Substitutions in a minibinder against NusB

The target is the transcription antitermination protein NusB.

Target sequence: MKSARRRSRELATQGLYQWLLSGSPGGEIDAQLRGAQGFDKADHEHLDAILHGVIRDSEALSAAIAPCLDRPIEQLSPVERAVLLVAAFELKNHVDIPYRVVINEAVELAKTFGGADGYKYVNGVLDKLSAQLRVDETQAARKR

Starting binder sequence: LEEALNRLSIRGMVLQMEVPDDLPNVDLARRAAGAIEDRAQEVKRRAREGTASREEVEDALRRLGEAIDLLERYGNDPAKAAELARRIAELLR

The two are predicted to dock like this:
Amino acid sequence: MKSARRRSRELATQGLYQWLLSGSPGGEIDAQLRGAQGFDKADHEHLDAILHGVIRDSEALSAAIAPCLDRPIEQLSPVERAVLLVAAFELKNHVDIPYRVVINEAVELAKTFGGADGYKYVNGVLDKLSAQLRVDETQAARKR
Amino acid sequence: LEEALNRLSIRGMVLQMEVPDDLPNVDLARRAAGAIEDRAQEVKRRAREGTASREEVEDALRRLGEAIDLLERYGNDPAKAAELARRIAELLR
Repeated sequence: MKSARRRSRELATQGLYQWLLSGSPGGEIDAQLRGAQGFDKADHEHLDAILHGVIRDSEALSAAIAPCLDRPIEQLSPVERAVLLVAAFELKNHVDIPYRVVINEAVELAKTFGGADGYKYVNGVLDKLSAQLRVDETQAARKR
Repeated sequence: LEEALNRLSIRGMVLQMEVPDDLPNVDLARRAAGAIEDRAQEVKRRAREGTASREEVEDALRRLGEAIDLLERYGNDPAKAAELARRIAELLR
């Protein structure tokens, strides 16, 4: 059975995808997600934190992601951008979630919403980003 | 035309999310939705680069719209999953 937090990440990705393509205000997207399939099964606190936190912090999150990319962030697909923004937000703001879990969930989001091998690119980008945002955790893992 | 492509892409994402996780052959419907997304981004890129004519972009919009209509009609029907995938692939050629 899919976890409530995995469902919240999926809904946040859907909402951020819409936000990236339309520029609709976060409150409007939030209202639309309340009608989406699976909303009742989601972790609503986690969903709200990701959706509104990414929209609020998008410039800072994009700035953190950009050095980890092999191309300008504007050339990423909207799926890749949305998934990376969710993961960057969790790496930065949800230290209770192990970085390997954040990466695994992002790879699963990319597989769910992408049609090609974009999940491999997402994995590579997040390996670099986690070394930056989770220095102590990633250094401990490398020593083991 | 970019706005039209964006509206189709959002609709496709919503439809993909509406496919139940435990549906038999769910991977075929999800792969078809991903192919629609990949093509929409390719068409947007070509339009921005000037490597697609207005007529080519308009034809791609029509084909993407038809593909999304098929996904909406049949995306939750596991008996039709293989036919759905074939028809969407044909539309996106």

All structures and effects on binding described here come from computation, not from measurement.

The first mutant, I10Y, ranks worse than the starting design. I10, in the binder's first helix, rests against Y17, Q18 and L21 of NusB. The tyrosine version cannot be placed reliably on the target, so its contacts are unknown, but the ring may be too bulky for this spot. The starting design is kept.

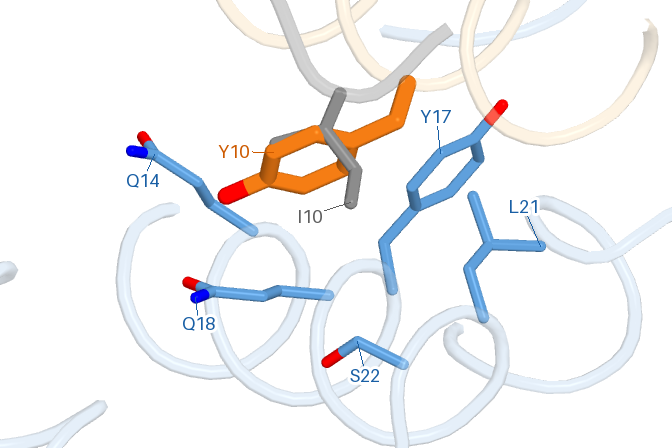
Binder substitution I10Y, with the old side chain in gray, the new one in orange, and target residues including Y17, Q18 and L21 in blue. Dashes in these pictures mark polar contacts in a single prediction; the text goes by what most predictions agree on, which may be fewer bonds.

S9V, one position earlier, is predicted to destabilize the complex and is dropped. The small serine lies against target Y17. Valine trades its hydroxyl for a branched, nonpolar group that could crowd the ring, although the mutant's model is too uncertain to show this.

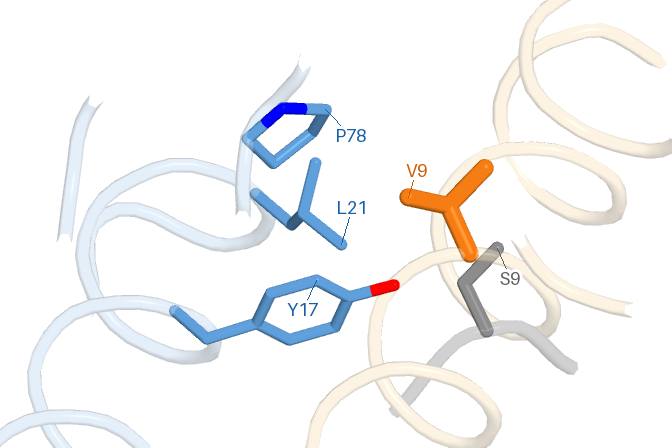
S9V laid onto the earlier design's pose, near target Y17, L21 and P78.

The binder mutant I10H also ranks worse. Histidine puts a polar ring where isoleucine meets target Y17, Q18 and L21, and no dependable binding arrangement emerges. Taken with I10Y, this suggests that the surface suits an aliphatic side chain better than a polar ring. I10 stays.

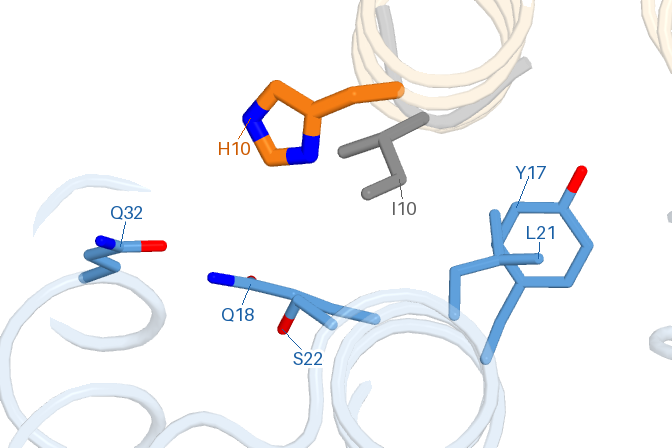
I10H beside target Y17, Q18, L21 and S22.

N6G, in the binder's first helix, is predicted to destabilize the complex. N6 leans on target L21 and hydrogen bonds to its backbone. Glycine has no side chain for either job and tends to loosen helices. Either effect could matter, and the mutant's uncertain placement does not distinguish them.

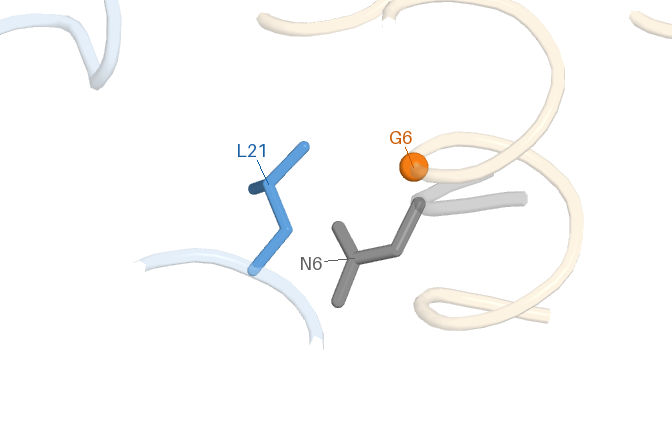
N6G next to target L21.

The double mutant N6F/D38Y ranks below the starting design. Phenylalanine cannot make the hydrogen bond from binder N6 to target L21, while tyrosine adds bulk in the second helix, where D38 only grazes target G115 and A116. Neither new side chain is reliably located, and their effects cannot be separated.

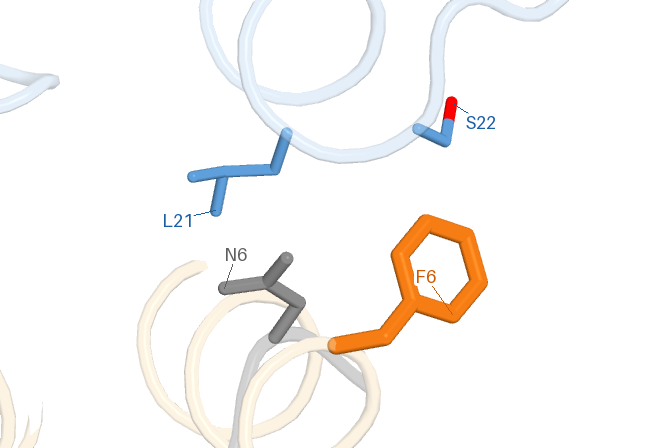
N6F overlaid on the earlier design's pose, with target L21 and S22.

S9V/D21L is predicted to destabilize the complex as well. S9V, beside target Y17, is already unfavorable alone. Binder D21 sits in a loop and forms salt bridges with target K2 and R7, which an uncharged leucine cannot do. That plausibly adds a cost, but this pair, with no trustworthy bound model, does not establish it.

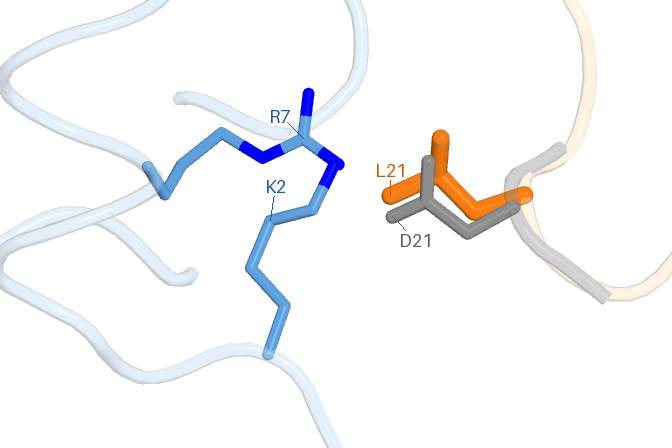
D21L placed on the earlier design's pose, with target K2 and R7.

With I10V/D38L, the binder again ranks worse. Valine is a carbon smaller than isoleucine and may fill less of the space by target Y17, Q18 and L21. Leucine removes a charge near target G115 and A116. The mutant's docking is unresolved, and either substitution could be responsible.

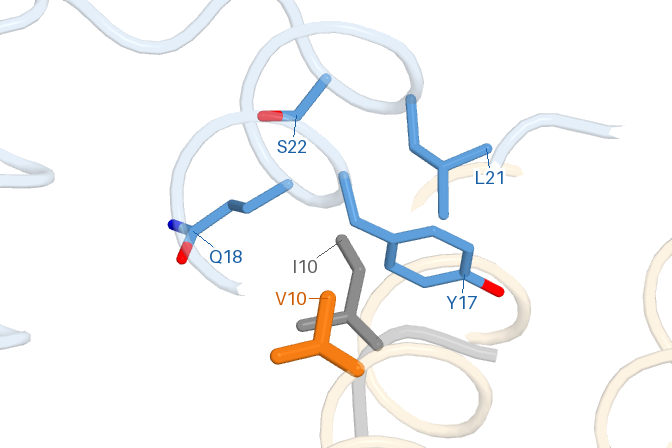
I10V among target Y17, Q18, L21 and S22.

D21N, in the binder's loop, is predicted to destabilize the complex. Asparagine has nearly the shape of aspartate but lacks the negative charge that pairs with target K2 and R7. Although its own contacts cannot be assigned, such a close comparison suggests that the charge matters.

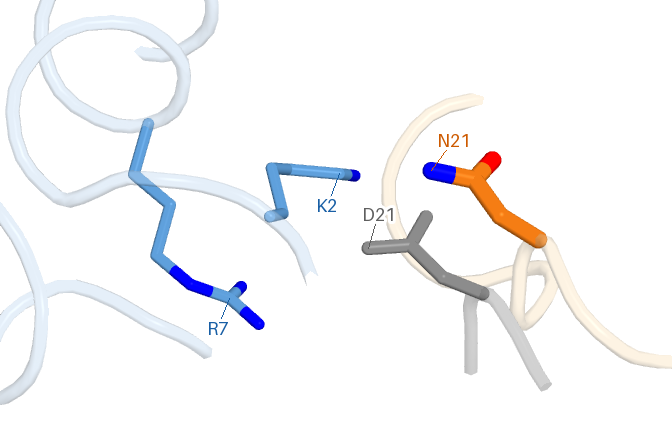
D21N with target K2 and R7.

E18V, in the binder's first helix, ranks worse. The glutamate only brushes target Q37, and the mutant has no convincing placement, so the contacts do not explain the result. Valine's weaker preference for helices is one possible cause.

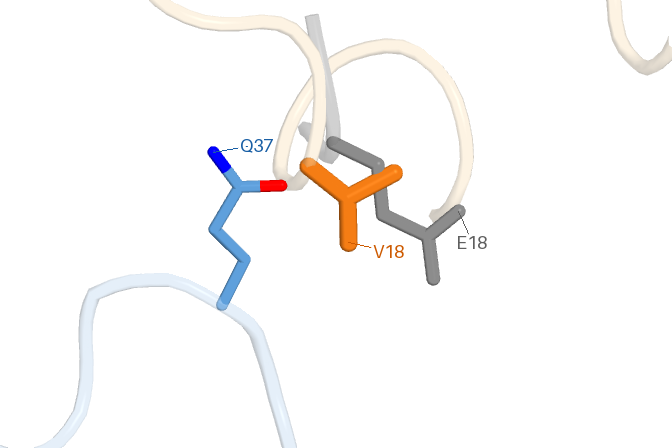
E18V superimposed on the earlier design's pose, near target Q37.

The prediction for M17V/Q41P is a less stable complex. Binder M17 reaches from the first helix to target E10, L11, Q14 and F113, and Q41 in the second helix rests on target P78. Valine may be too short to span the methionine's site, and proline can disrupt a helix. Without a credible bound structure or single mutants, both remain guesses.

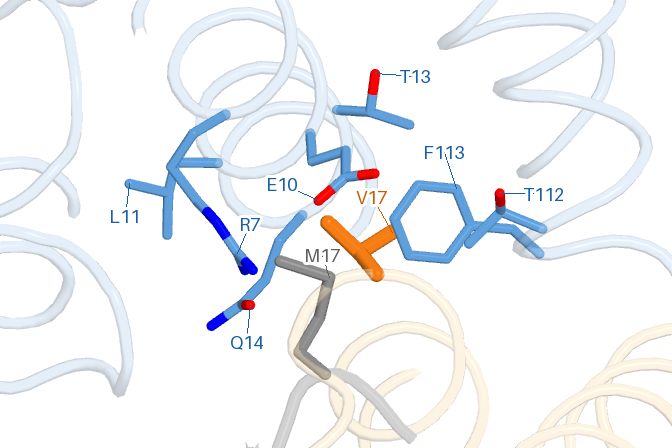
M17V laid onto the earlier design's pose, among target E10, L11, Q14 and F113.

M13I ranks worse than the starting design. M13, in the binder's first helix, nestles against target Q14, Y17 and F113. Isoleucine is also nonpolar, but it branches near the backbone and has less reach. Its position is uncertain, yet the result suggests that shape counts here as well as hydrophobicity.

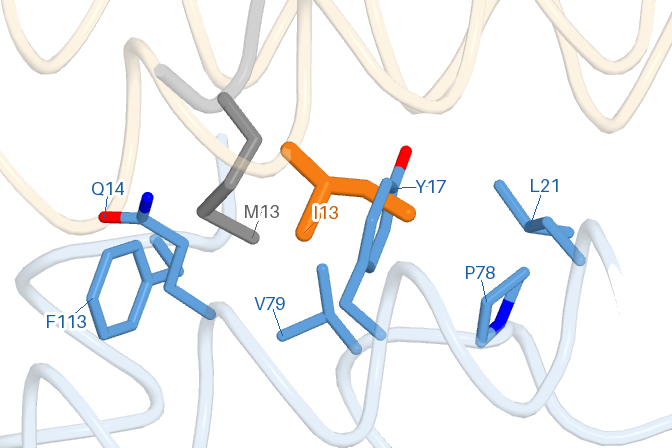
M13I overlaid on the earlier design's pose, with target Q14, Y17 and F113.

N6Y/M17Q is predicted to destabilize the complex, leaving the starting sequence as the best design so far. Tyrosine replaces the amide that bonds to the backbone of target L21, and glutamine brings a polar tip to the position facing target L11 and F113. Both could be costly, but the model gives no reliable new contacts.

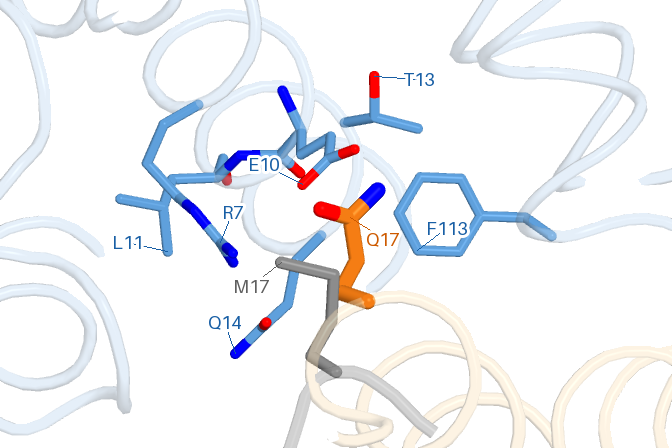
M17Q placed on the earlier design's pose, near target E10, L11, Q14 and F113.

E37L, in the binder's second helix, is predicted to stabilize the complex and becomes the best design so far. The glutamate hydrogen bonds to target Y17 and lies against Y17 and V79. Leucine loses that bond and only lightly touches target Y17, V79 and F113, so closer packing does not explain the gain. A likely reason is that holding a charge against this largely nonpolar patch, partly away from water, costs more than the hydrogen bond repays.

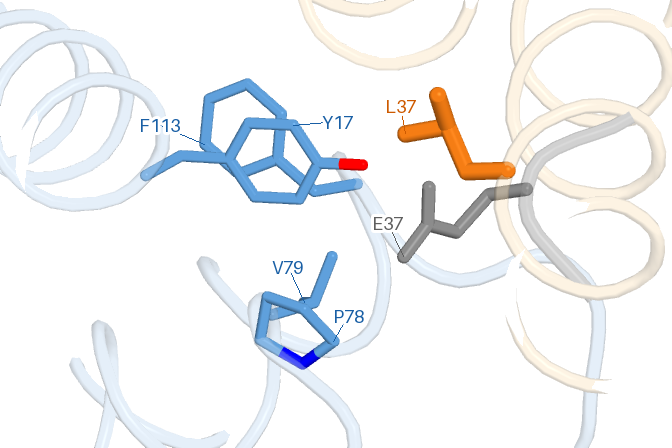
E37L facing target Y17, P78, V79 and F113.

L37W, made on that new design, ranks far worse. Leucine's light contact with target Y17, V79 and F113 might suggest spare room, but the tryptophan mutant finds no well-defined fit. Its large, rigid rings probably exceed the space available. Leucine is retained.

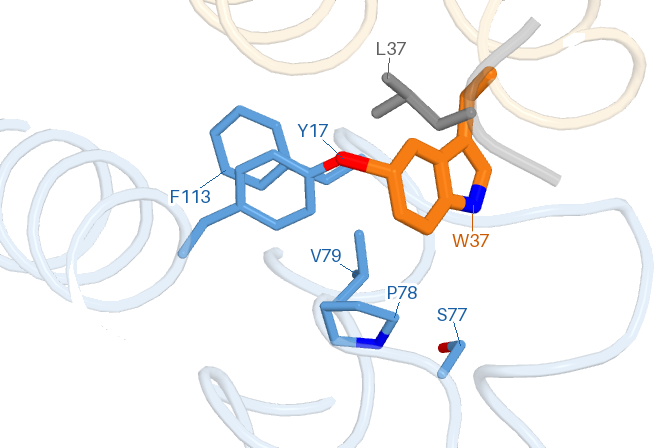
L37W near target Y17, P78, V79 and F113.

D38E leaves the ranking essentially unchanged and is not carried forward. Binder D38 skims target G115 and A116, while the longer glutamate reaches the backbone of G115 and forms a hydrogen bond. The bond may simply replace one with water, or be offset by the cost of holding a flexible side chain still.

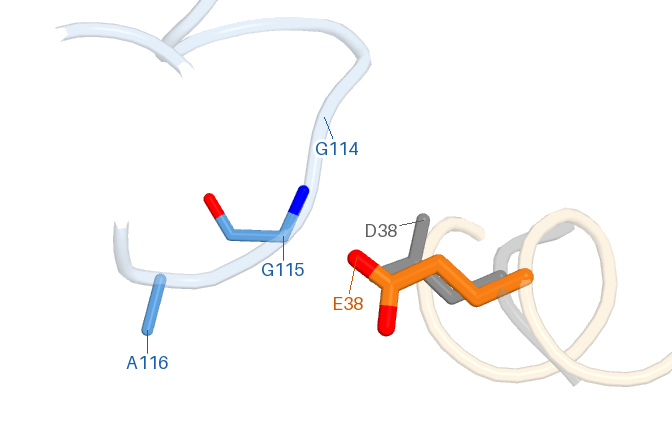
D38E alongside target G114, G115 and A116.

D21E/L37M ranks better than the E37L design, and both substitutions are carried forward. In the binder's loop, E21 keeps the salt bridges to target K2 and R7 and adds packing against K2, though it also comes near the negative charge of target E10. Binder M37 settles against target Y17, which leucine hardly reaches, and binder S9 gains a hydrogen bond to the same tyrosine. Longer side chains of similar chemistry may improve the fit at both sites, but neither substitution can be credited alone.

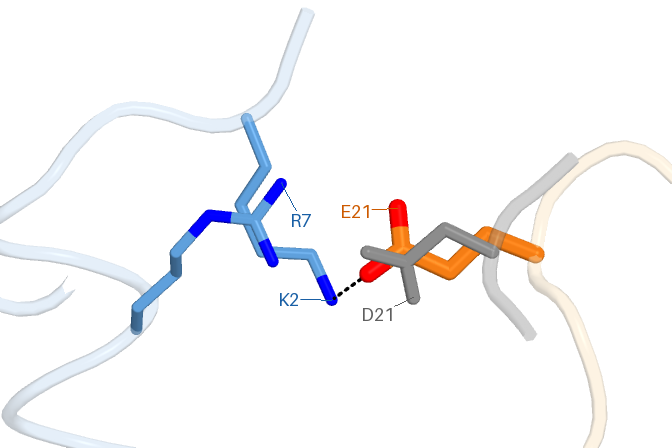
D21E with target K2 and R7.

N6L/E18L is predicted to destabilize the complex greatly and is discarded. In the best design so far, binder N6 bonds to the backbone of target L21, and binder E18 now rests against target Q37. The leucines remove both polar groups, and the binder can no longer be positioned with confidence. Losing the N6 hydrogen bond would fit the earlier mutants there, but E18V is unfavorable alone, so both positions may contribute.

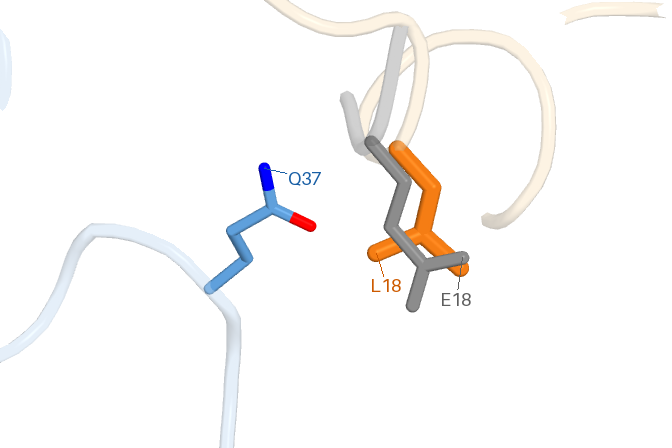
E18L superimposed on the earlier design's pose, beside target Q37.

Q16M, in the binder's first helix, ranks far better and joins the best design so far. Glutamine lies against target F113 and hydrogen bonds to the backbone of target T112. Methionine gives up the bond and keeps the contact with F113, whose aromatic ring probably suits a nonpolar, sulfur-containing partner better than an amide. Other shifts may share in the gain: binder M17 regains contact with target Q14, and binder R30 is no longer close to the similarly charged target K2. Binder E18 also stops packing against target Q37.

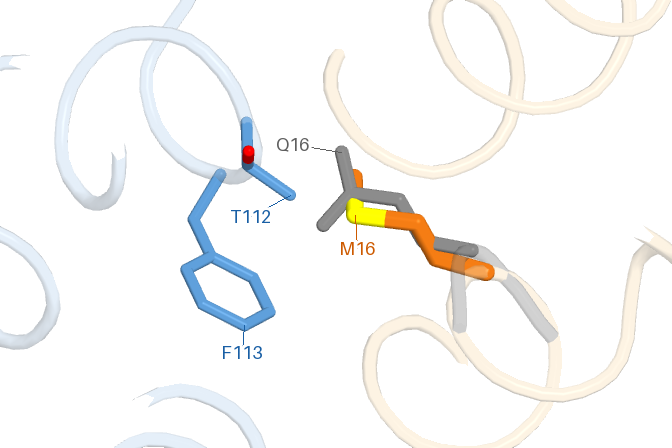
Q16M next to target T112 and F113.

M13F is predicted to destabilize the complex, so binder M13 is kept. Phenylalanine preserves the contacts with target Q14, Y17 and F113 and adds target T13. Meanwhile, binder M17 trades target Q14 for L11, and binder E18 returns to target Q37. The added contacts bring no net benefit, perhaps because the rigid ring displaces its neighbors. Together with M13I, this points to a site that prefers a flexible, unbranched side chain.

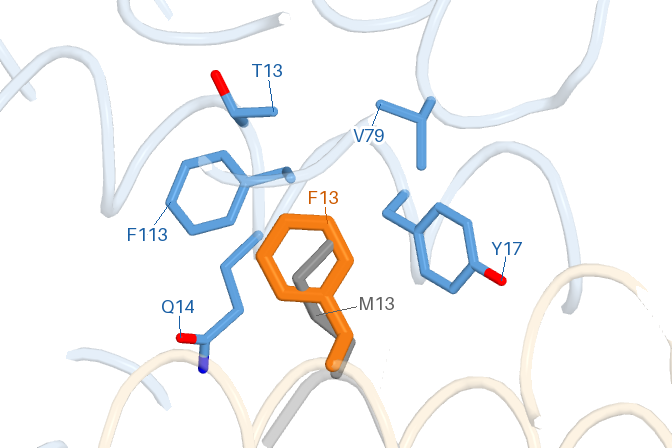
M13F among target T13, Q14, Y17, V79 and F113.

The best design overall carries Q16M/D21E/E37M relative to the start. It ranks far better than the starting design, and its interface is predicted with confidence.

Final binder sequence: LEEALNRLSIRGMVLMMEVPEDLPNVDLARRAAGAIMDRAQEVKRRAREGTASREEVEDALRRLGEAIDLLERYGNDPAKAAELARRIAELLR

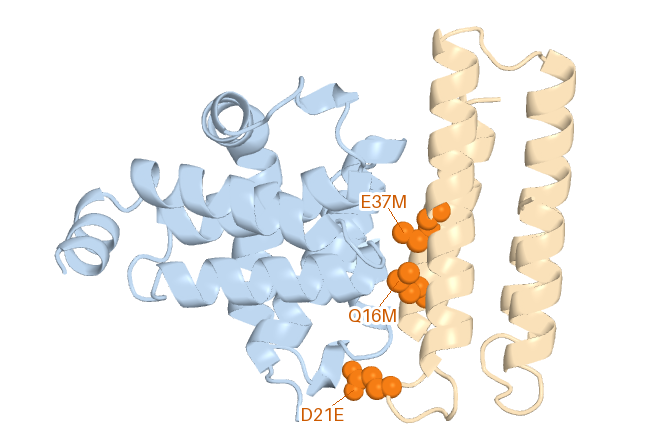
The final complex, with the target in pale blue, the binder in pale orange, and the side chains that differ from the start as orange spheres.

The predictions favor a binder that covers NusB's Y17 and F113 with flexible, nonpolar side chains. Methionines at binder positions 13, 16 and 17 gather around target F113, and those at 13 and 37 meet target Y17. At binder positions 16 and 37, a nonpolar residue is preferred even at the price of a hydrogen bond. Binder I10 extends the covered surface to target Q18 and L21, and binder Q41 rests on target P78, though its contribution is never tested alone.

Around this patch, the predictions favor polar residues with specific partners: asparagine at binder position 6 for the backbone of target L21, a small serine at 9 for target Y17, and a negative charge at 21 for target K2 and R7. They disfavor removing those groups or replacing binder E18 with a nonpolar residue. They also disfavor the rings tried at binder positions 10, 13 and 37, and every mutant that brings glycine, proline or valine into these helices ranks worse. An extra contact, as with D38E or M13F, is not enough by itself to improve predicted binding.